# Editing a minibinder against a bacterial Aha1-like domain

A binder at this site has to satisfy several kinds of chemistry at once. Aromatic side chains offer surface to bury, charged groups lie nearby, and a loop exposes backbone that needs hydrogen-bond partners once water is displaced. The target is a bacterial Activator of Hsp90 ATPase homologue 1/2-like C-terminal domain-containing protein, and the binder is a helical chain of 63 residues. Every structure here, and every gain, loss or lack of change, is a computed estimate rather than a measurement.

Target sequence: MPKTIKQSVVLKGSPHQVYEMLMDEKIHAAFTGAGAKISRKKGGKFTAWDDYIEGTNLELVPDEKIVQKWRASDWPEGEYSEATFEMEKTKGGTKLTFTQTGMPDGNYADIKKGWVEFYWEPMEKFLGK

Starting binder: SKASYKMLAGKFRLDGIEKAEKEGKPVDFKKYAKEIAKKYAKKLGLDADALEKELEKNFKRHD

The predicted pose of the binder on its target:
Amino acid sequence: MPKTIKQSVVLKGSPHQVYEMLMDEKIHAAFTGAGAKISRKKGGKFTAWDDYIEGTNLELVPDEKIVQKWRASDWPEGEYSEATFEMEKTKGGTKLTFTQTGMPDGNYADIKKGWVEFYWEPMEKFLGK
Amino acid sequence: SKASYKMLAGKFRLDGIEKAEKEGKPVDFKKYAKEIAKKYAKKLGLDADALEKELEKNFKRHD
Repeated sequence: MPKTIKQSVVLKGSPHQVYEMLMDEKIHAAFTGAGAKISRKKGGKFTAWDDYIEGTNLELVPDEKIVQKWRASDWPEGEYSEATFEMEKTKGGTKLTFTQTGMPDGNYADIKKGWVEFYWEPMEKFLGK
Repeated sequence: SKASYKMLAGKFRLDGIEKAEKEGKPVDFKKYAKEIAKKYAKKLGLDADALEKELEKNFKRHD
């Protein structure tokens, strides 16, 4: 059975701040500690984590939604997941809802934990500075 | 996996920068990489030499 990651977190920043953390390559590098190159265009390519991650932007709605083809370099060749980030303004800041489908079966558990450890927690720390 | 090492290297580099700012002195990259690898590789189920090498590469790449 294909597995789906679905997670949400409330981040203490505006939807614009959260969107920019995910789409601005300098801000992405600042909270991750690794290099990124990120096109801001639909159909544009991106890399993250010093080229460990790569993909393509499928849908971009500023400050609201990001949909990307997304893969790690050690996945079977040609296999991409679909990663969706949705940002909603809330009283506490932004509710970020993340969905990912199409990951290789052997990588699901590590990827699920990885989003918490390498994205949500560092983003929370970054926004609290 | 190779994935774990690159992501962990980024995280530990930021930790090292924060430590250097608190102490008011620059990070000794080689010493820090060795210390982190020794302290965390077993806990994380990783090869200590591989983790140390990736940390050194990350520091040099982003120095």

The binder's first helix lays Ala3, Met7, Leu8 and Lys11 across an aromatic patch formed by target Trp49, Tyr52 and Phe118, while its Arg13 and Leu14 meet the target between Phe31 and Gly33. From the third helix, binder Asn58, Arg61 and His62 reach target Asp50 and the loop from Gly33 to Gly35. Each mutant is compared with the current lead, initially this design.

## Glycine 10 to alanine and histidine 62 to tyrosine

Changing glycine 10 to alanine and histidine 62 to tyrosine is predicted to be harmful, and the mutant cannot be placed reliably on the target. Binder Gly10 grazes target Thr32, Gly33 and Ala34, while His62 rests against Ala34 and hydrogen-bonds to Asp50 and the Gly35 backbone. Both replacements add bulk near the same loop, and this mutant cannot separate their effects.

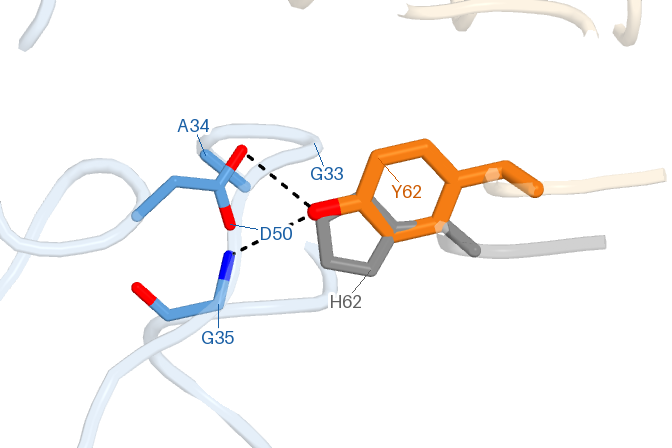
Histidine 62 to tyrosine beside target Gly33, Ala34, Gly35 and Asp50, with the old side chain gray, the new one orange and target residues blue. These views use one predicted model apiece and draw its polar contacts as dashes; the description keeps to bonds found in a majority of the models.

## Alanine 3 to proline

With alanine 3 changed to proline, predicted affinity is lower. Binder Ala3 sits against target Tyr52, whereas the proline makes no lasting contact and the binder adopts another pose. Proline's constrained backbone may disturb the start of the first helix.

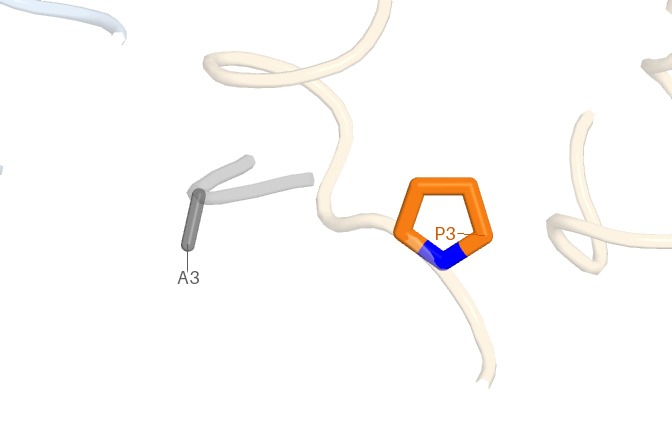
Alanine 3 to proline, with the old binder laid onto the new pose and no target residue near enough to draw.

## Aspartate 15 to glutamate

Aspartate 15 to glutamate is predicted to be helpful, and this mutant becomes the current lead. Binder Asp15 only brushes target Lys125, and the glutamate has no consistent partner, although the backbone of binder Lys2 gains a hydrogen bond to target Asp110. Glutamate suits a helix better than aspartate, so the benefit may be indirect.

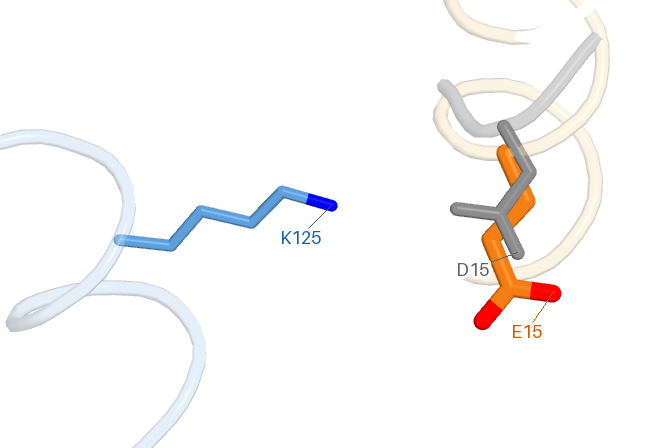
Aspartate 15 to glutamate, shown with target Lys125.

## Lysine 6 to methionine

Predicted affinity is lower when lysine 6 becomes methionine. Binder Lys6, in the first helix, lies against target Tyr52 and Asp50 and hydrogen-bonds to the Asp50 backbone. Methionine keeps only the tyrosine contact, suggesting that it can imitate lysine's hydrocarbon stem but not its polar tip.

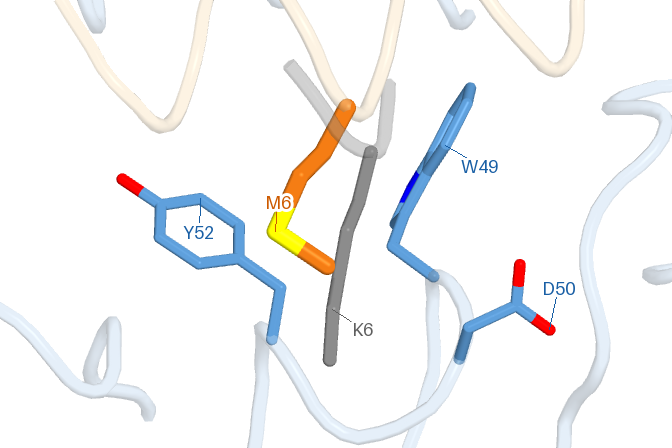
Lysine 6 to methionine among target Trp49, Asp50 and Tyr52.

## Leucine 14 to glutamate and arginine 61 to proline

Together, leucine 14 to glutamate and arginine 61 to proline are predicted to be very harmful, leaving no trustworthy pose. In the current lead, Leu14 covers target Phe31, Thr32 and Gly33, and Arg61 forms a salt bridge with target Asp50. Burying a carboxylate or interrupting the third helix with proline could each account for the loss.

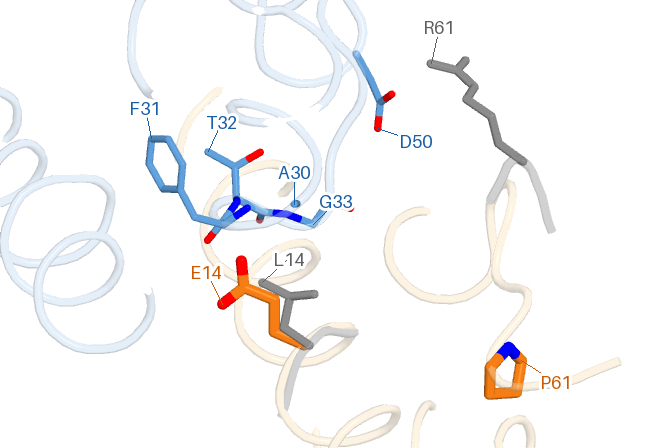
Leucine 14 to glutamate and arginine 61 to proline, laid onto the earlier pose near target Phe31, Thr32, Gly33 and Asp50.

## Arginine 61 to histidine

Arginine 61 to histidine is predicted to be harmless, with no clear gain, so the current lead stays. The histidine gives up both the packing and the salt bridge with target Asp50. That ion pair seems to contribute little, as is common when water competes for both charges.

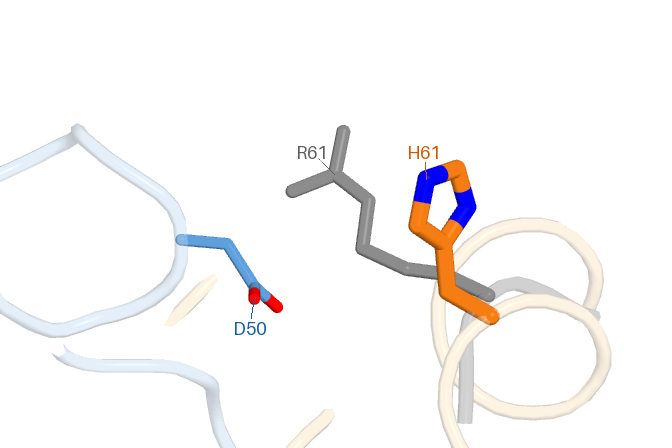
Arginine 61 to histidine, shown with target Asp50.

## Valine 27 to leucine

Replacing valine 27 with leucine gives higher predicted affinity, and the edit is carried forward. This position lies in a binder loop, and neither side chain holds a contact with the target. Better packing within the binder is possible, but the interface offers no explanation.

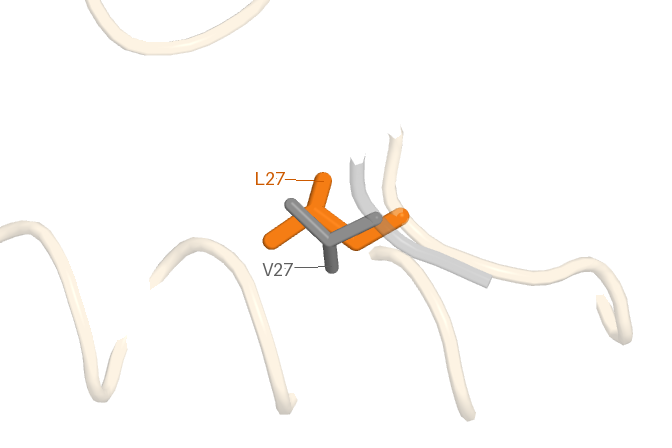
Valine 27 to leucine, with no target residue close enough to draw.

## Glycine 10 to alanine

On its own, glycine 10 to alanine makes predicted affinity much lower. The new methyl group presses against target Gly33 and Trp49. Meanwhile binder Arg13 loses its packing against Gly33, and binder Asn58 and His62 lose their hydrogen bonds to the backbone of Gly33 and Gly35, respectively. Glycine apparently lets the helix approach so closely that even a methyl acts as a wedge, which could also explain the earlier result with Tyr62.

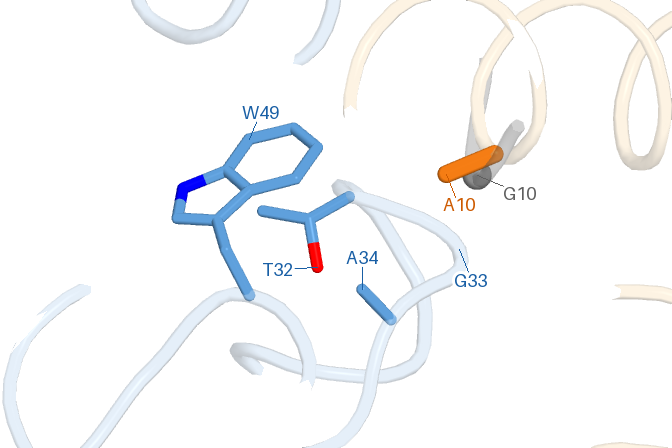
Glycine 10 to alanine beside target Thr32, Gly33, Ala34 and Trp49.

## Serine 1 to glutamine and glycine 10 to leucine

The mutant with serine 1 changed to glutamine and glycine 10 to leucine has far lower predicted affinity and no dependable pose. In the current lead, the Ser1 backbone hydrogen-bonds to target Asp110. The edits are not separated here, but leucine is the likelier cause, since even alanine seems too large against the target loop.

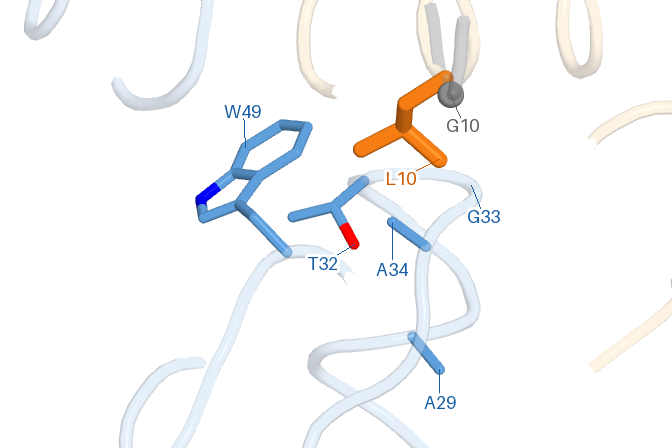
Glycine 10 to leucine, laid onto the earlier pose near target Thr32, Gly33, Ala34 and Trp49.

## Serine 1 to tyrosine

Serine 1 to tyrosine is predicted to be harmful. The binder's terminal backbone loses its hydrogen bond to target Asp110, and the tyrosine only skims Tyr52, Asp110 and Phe118. A ring on a mobile chain end probably buries too little surface to compensate.

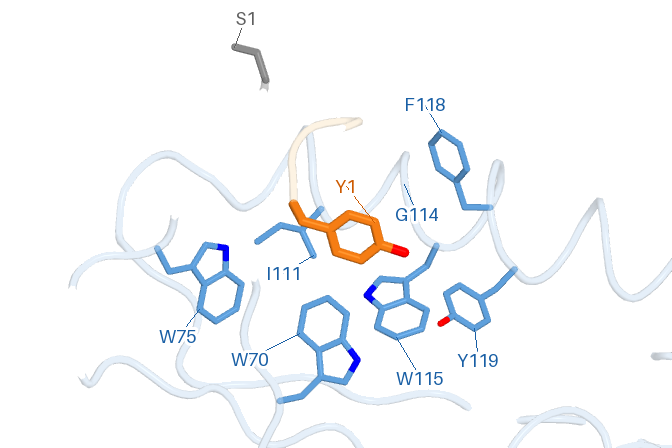
Serine 1 to tyrosine near target Ile111, Trp115, Phe118 and Tyr119, with the old binder laid onto the new pose.

## Lysine 2 to arginine and lysine 11 to tyrosine

Predicted affinity is lower for lysine 2 to arginine combined with lysine 11 to tyrosine. Binder Lys2 has only a glancing contact with target Tyr52, which arginine loses. Binder Lys11 does more, lying along target Phe118 and forming a salt bridge with Glu117. The mutant binds in a different modelled pose, with Tyr11 against target Lys26, Ala29 and Ala30. Losing Lys11 is the more plausible cause, though neither edit is tested alone.

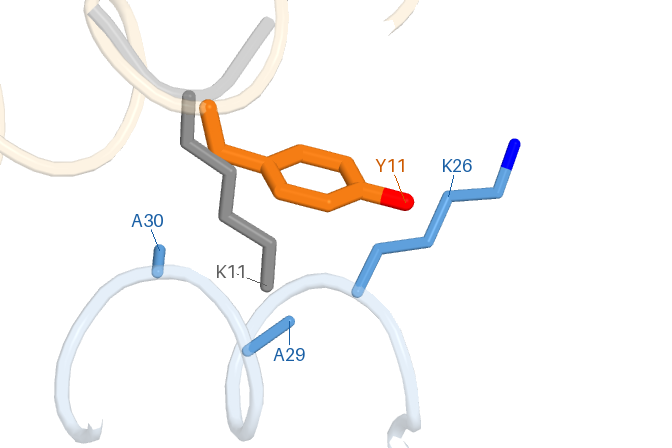
Lysine 11 to tyrosine beside target Lys26, Ala29 and Ala30, with the old binder laid onto the new pose.

## Methionine 7 to phenylalanine

Changing methionine 7 to phenylalanine is predicted to be strongly harmful. Binder Met7 nestles among target Trp49, Tyr52, Ile53 and Phe118, whereas Phe7 ends up against target Phe126 in another pose. Hydrophobicity alone seems insufficient: the pocket probably accommodates a slender, flexible chain better than a rigid ring.

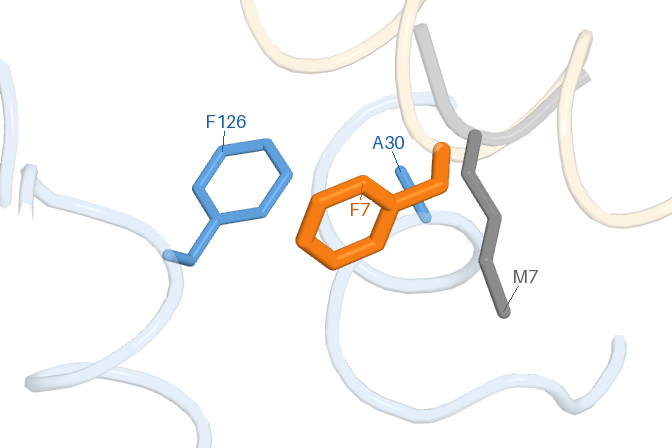
Methionine 7 to phenylalanine near target Ala30 and Phe126, with the old binder laid onto the new pose.

## Lysine 6 to phenylalanine

When lysine 6 becomes phenylalanine, predicted affinity is much lower. Like methionine, the ring keeps contact with target Tyr52 but cannot hydrogen-bond to the Asp50 backbone. Binder His62 also stops packing against Asp50, so the added bulk may disturb the neighbouring contacts as well.

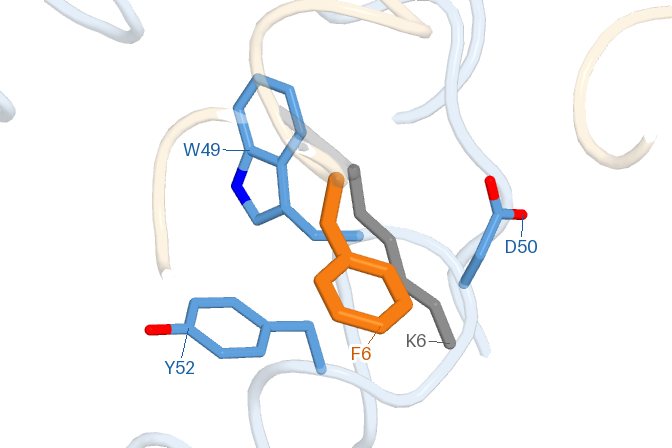
Lysine 6 to phenylalanine among target Trp49, Asp50 and Tyr52.

## Serine 1 to glutamine and arginine 61 to tryptophan

Pairing serine 1 to glutamine with arginine 61 to tryptophan is predicted to be harmful. At the binder's terminus, the hydrogen bond to target Asp110 dwindles to a light touch, and Trp61 makes only marginal contact with target Asp50. Since histidine shows the salt bridge to be dispensable, the cost may come from the terminus or from tryptophan's bulk.

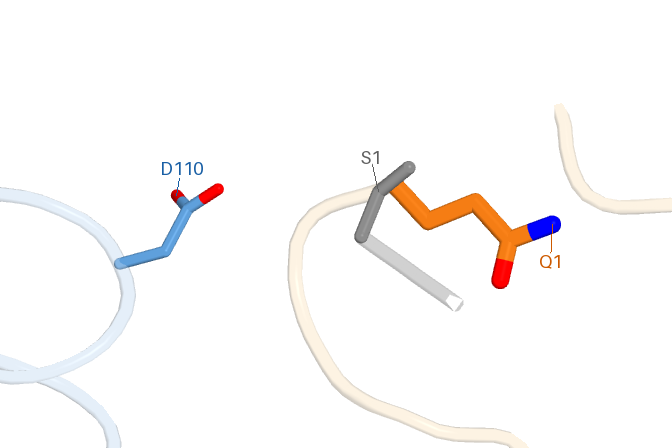
Serine 1 to glutamine, shown with target Asp110.

## Leucine 44 to glutamate and arginine 61 to methionine

With leucine 44 changed to glutamate and arginine 61 to methionine, predicted affinity is higher, and both edits enter the current lead. Binder position 44, in the second helix, has no persistent target contact before or after. Met61 still lies against target Asp50, without a salt bridge. Glutamate might stabilize the lysine-rich binder, or methionine might fit the interface edge better, but neither can be credited alone.

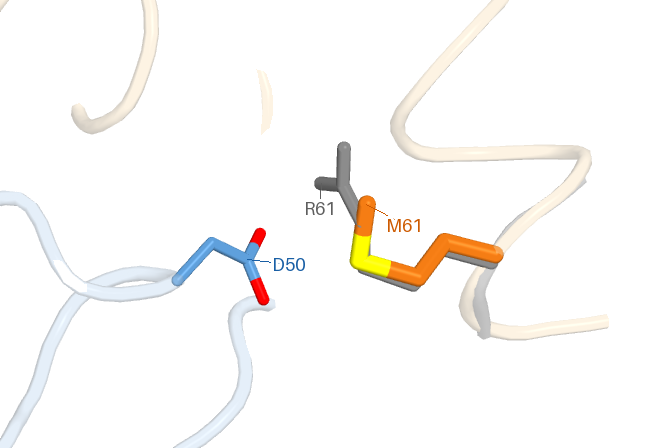
Arginine 61 to methionine, shown with target Asp50.

## Lysine 6 to proline and leucine 14 to aspartate

Lysine 6 to proline together with leucine 14 to aspartate gives far lower predicted affinity, and no convincing complex emerges. Proline cannot supply lysine's hydrogen bond to the target Asp50 backbone and may bend the first helix. Aspartate puts a charge where leucine covers target Phe31, Thr32 and Gly33. Either could be enough.

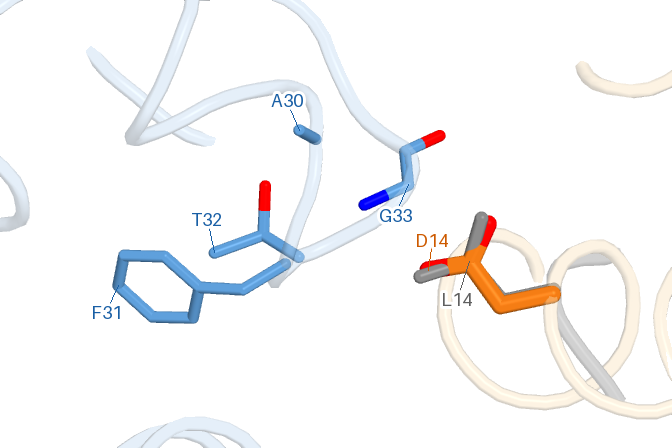
Leucine 14 to aspartate, laid onto the earlier pose near target Ala30, Phe31, Thr32 and Gly33.

## Methionine 7 to arginine and asparagine 58 to serine

The combination of methionine 7 to arginine and asparagine 58 to serine is predicted to be severely harmful, and its pose is unresolved. Arginine would bring a charge into the target's aromatic pocket, while serine may be too short to reproduce the hydrogen bond from binder Asn58 to the target Gly33 backbone. Their separate costs are unknown.

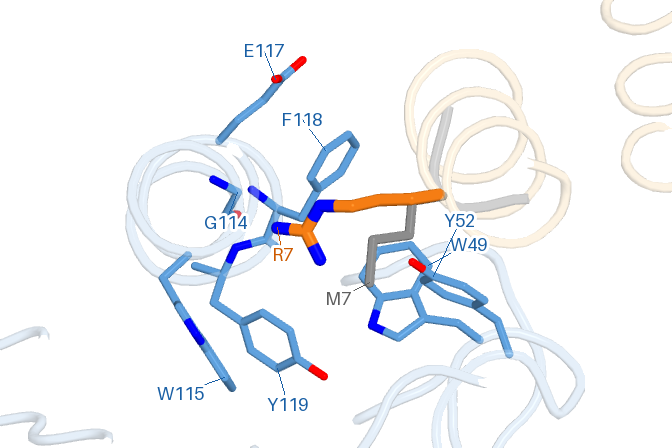
Methionine 7 to arginine, laid onto the earlier pose among target Trp49, Tyr52, Trp115 and Phe118.

## Alanine 3 to leucine and leucine 8 to histidine

Predicted affinity is lower with alanine 3 changed to leucine and leucine 8 to histidine. Binder position 3 trades target Tyr52 for Asp110 and Phe118, while His8 keeps the contact with Phe118. Binder Lys11 gains packing against target Glu117, but His62 loses its hydrogen bond to the target Gly35 backbone. The pair appears to shift the first helix at the expense of the fit along the loop.

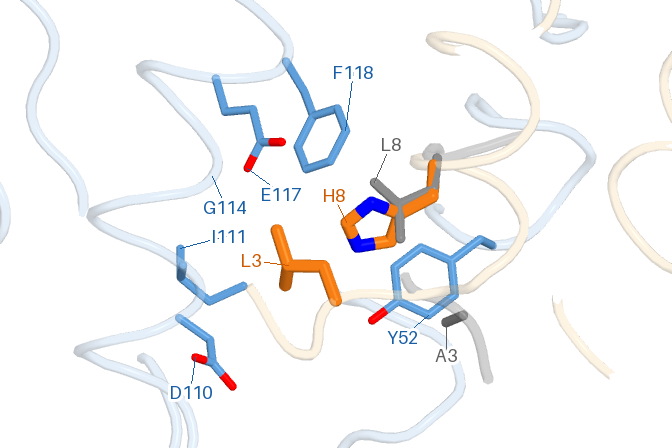
Alanine 3 to leucine and leucine 8 to histidine near target Tyr52, Asp110, Glu117 and Phe118, with the old binder laid onto the new pose.

## What this target wants from a binder

The best design carries aspartate 15 to glutamate, valine 27 to leucine, leucine 44 to glutamate and arginine 61 to methionine. Its predicted affinity is much higher than that of the start, and its interface is modelled with confidence.

Final binder: SKASYKMLAGKFRLEGIEKAEKEGKPLDFKKYAKEIAKKYAKKEGLDADALEKELEKNFKMHD

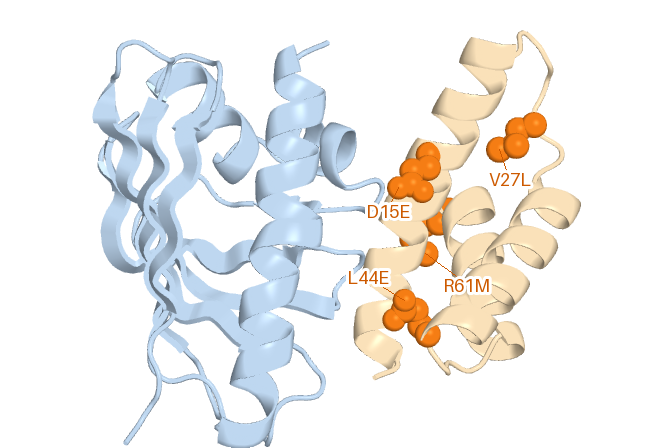
The final complex, with the target pale blue, the binder pale orange and side chains that differ from the start as orange spheres.

The predictions favor preserving the contact face of the binder's first helix. Position 7 wants a flexible hydrophobic chain like methionine among target Trp49, Tyr52, Ile53 and Phe118. Position 10 wants glycine, leaving room for the target loop at Gly33. Position 6 wants lysine's combination of a stem against target Tyr52 and a donor for the Asp50 backbone. Ala3 and a small residue at position 1 are also preferred to the alternatives tried.

Evidence from paired edits, which is less direct, supports hydrophobic Leu8 and Leu14, Lys11 beside target Glu117, and Asn58 and His62 as partners for the target's loop backbone. Binder Arg13, which hydrogen-bonds to target Gly33, and Glu18, which pairs with target Lys125, persist but are untested. Position 61 does not need a positive charge.

The models argue against any side chain at position 10, rings at 6 or 7, and probably against charges at 7 or 14 and prolines in the contacting helices. The predicted gains come from edits at the rim of the interface or away from it, with the close fit at its centre left intact.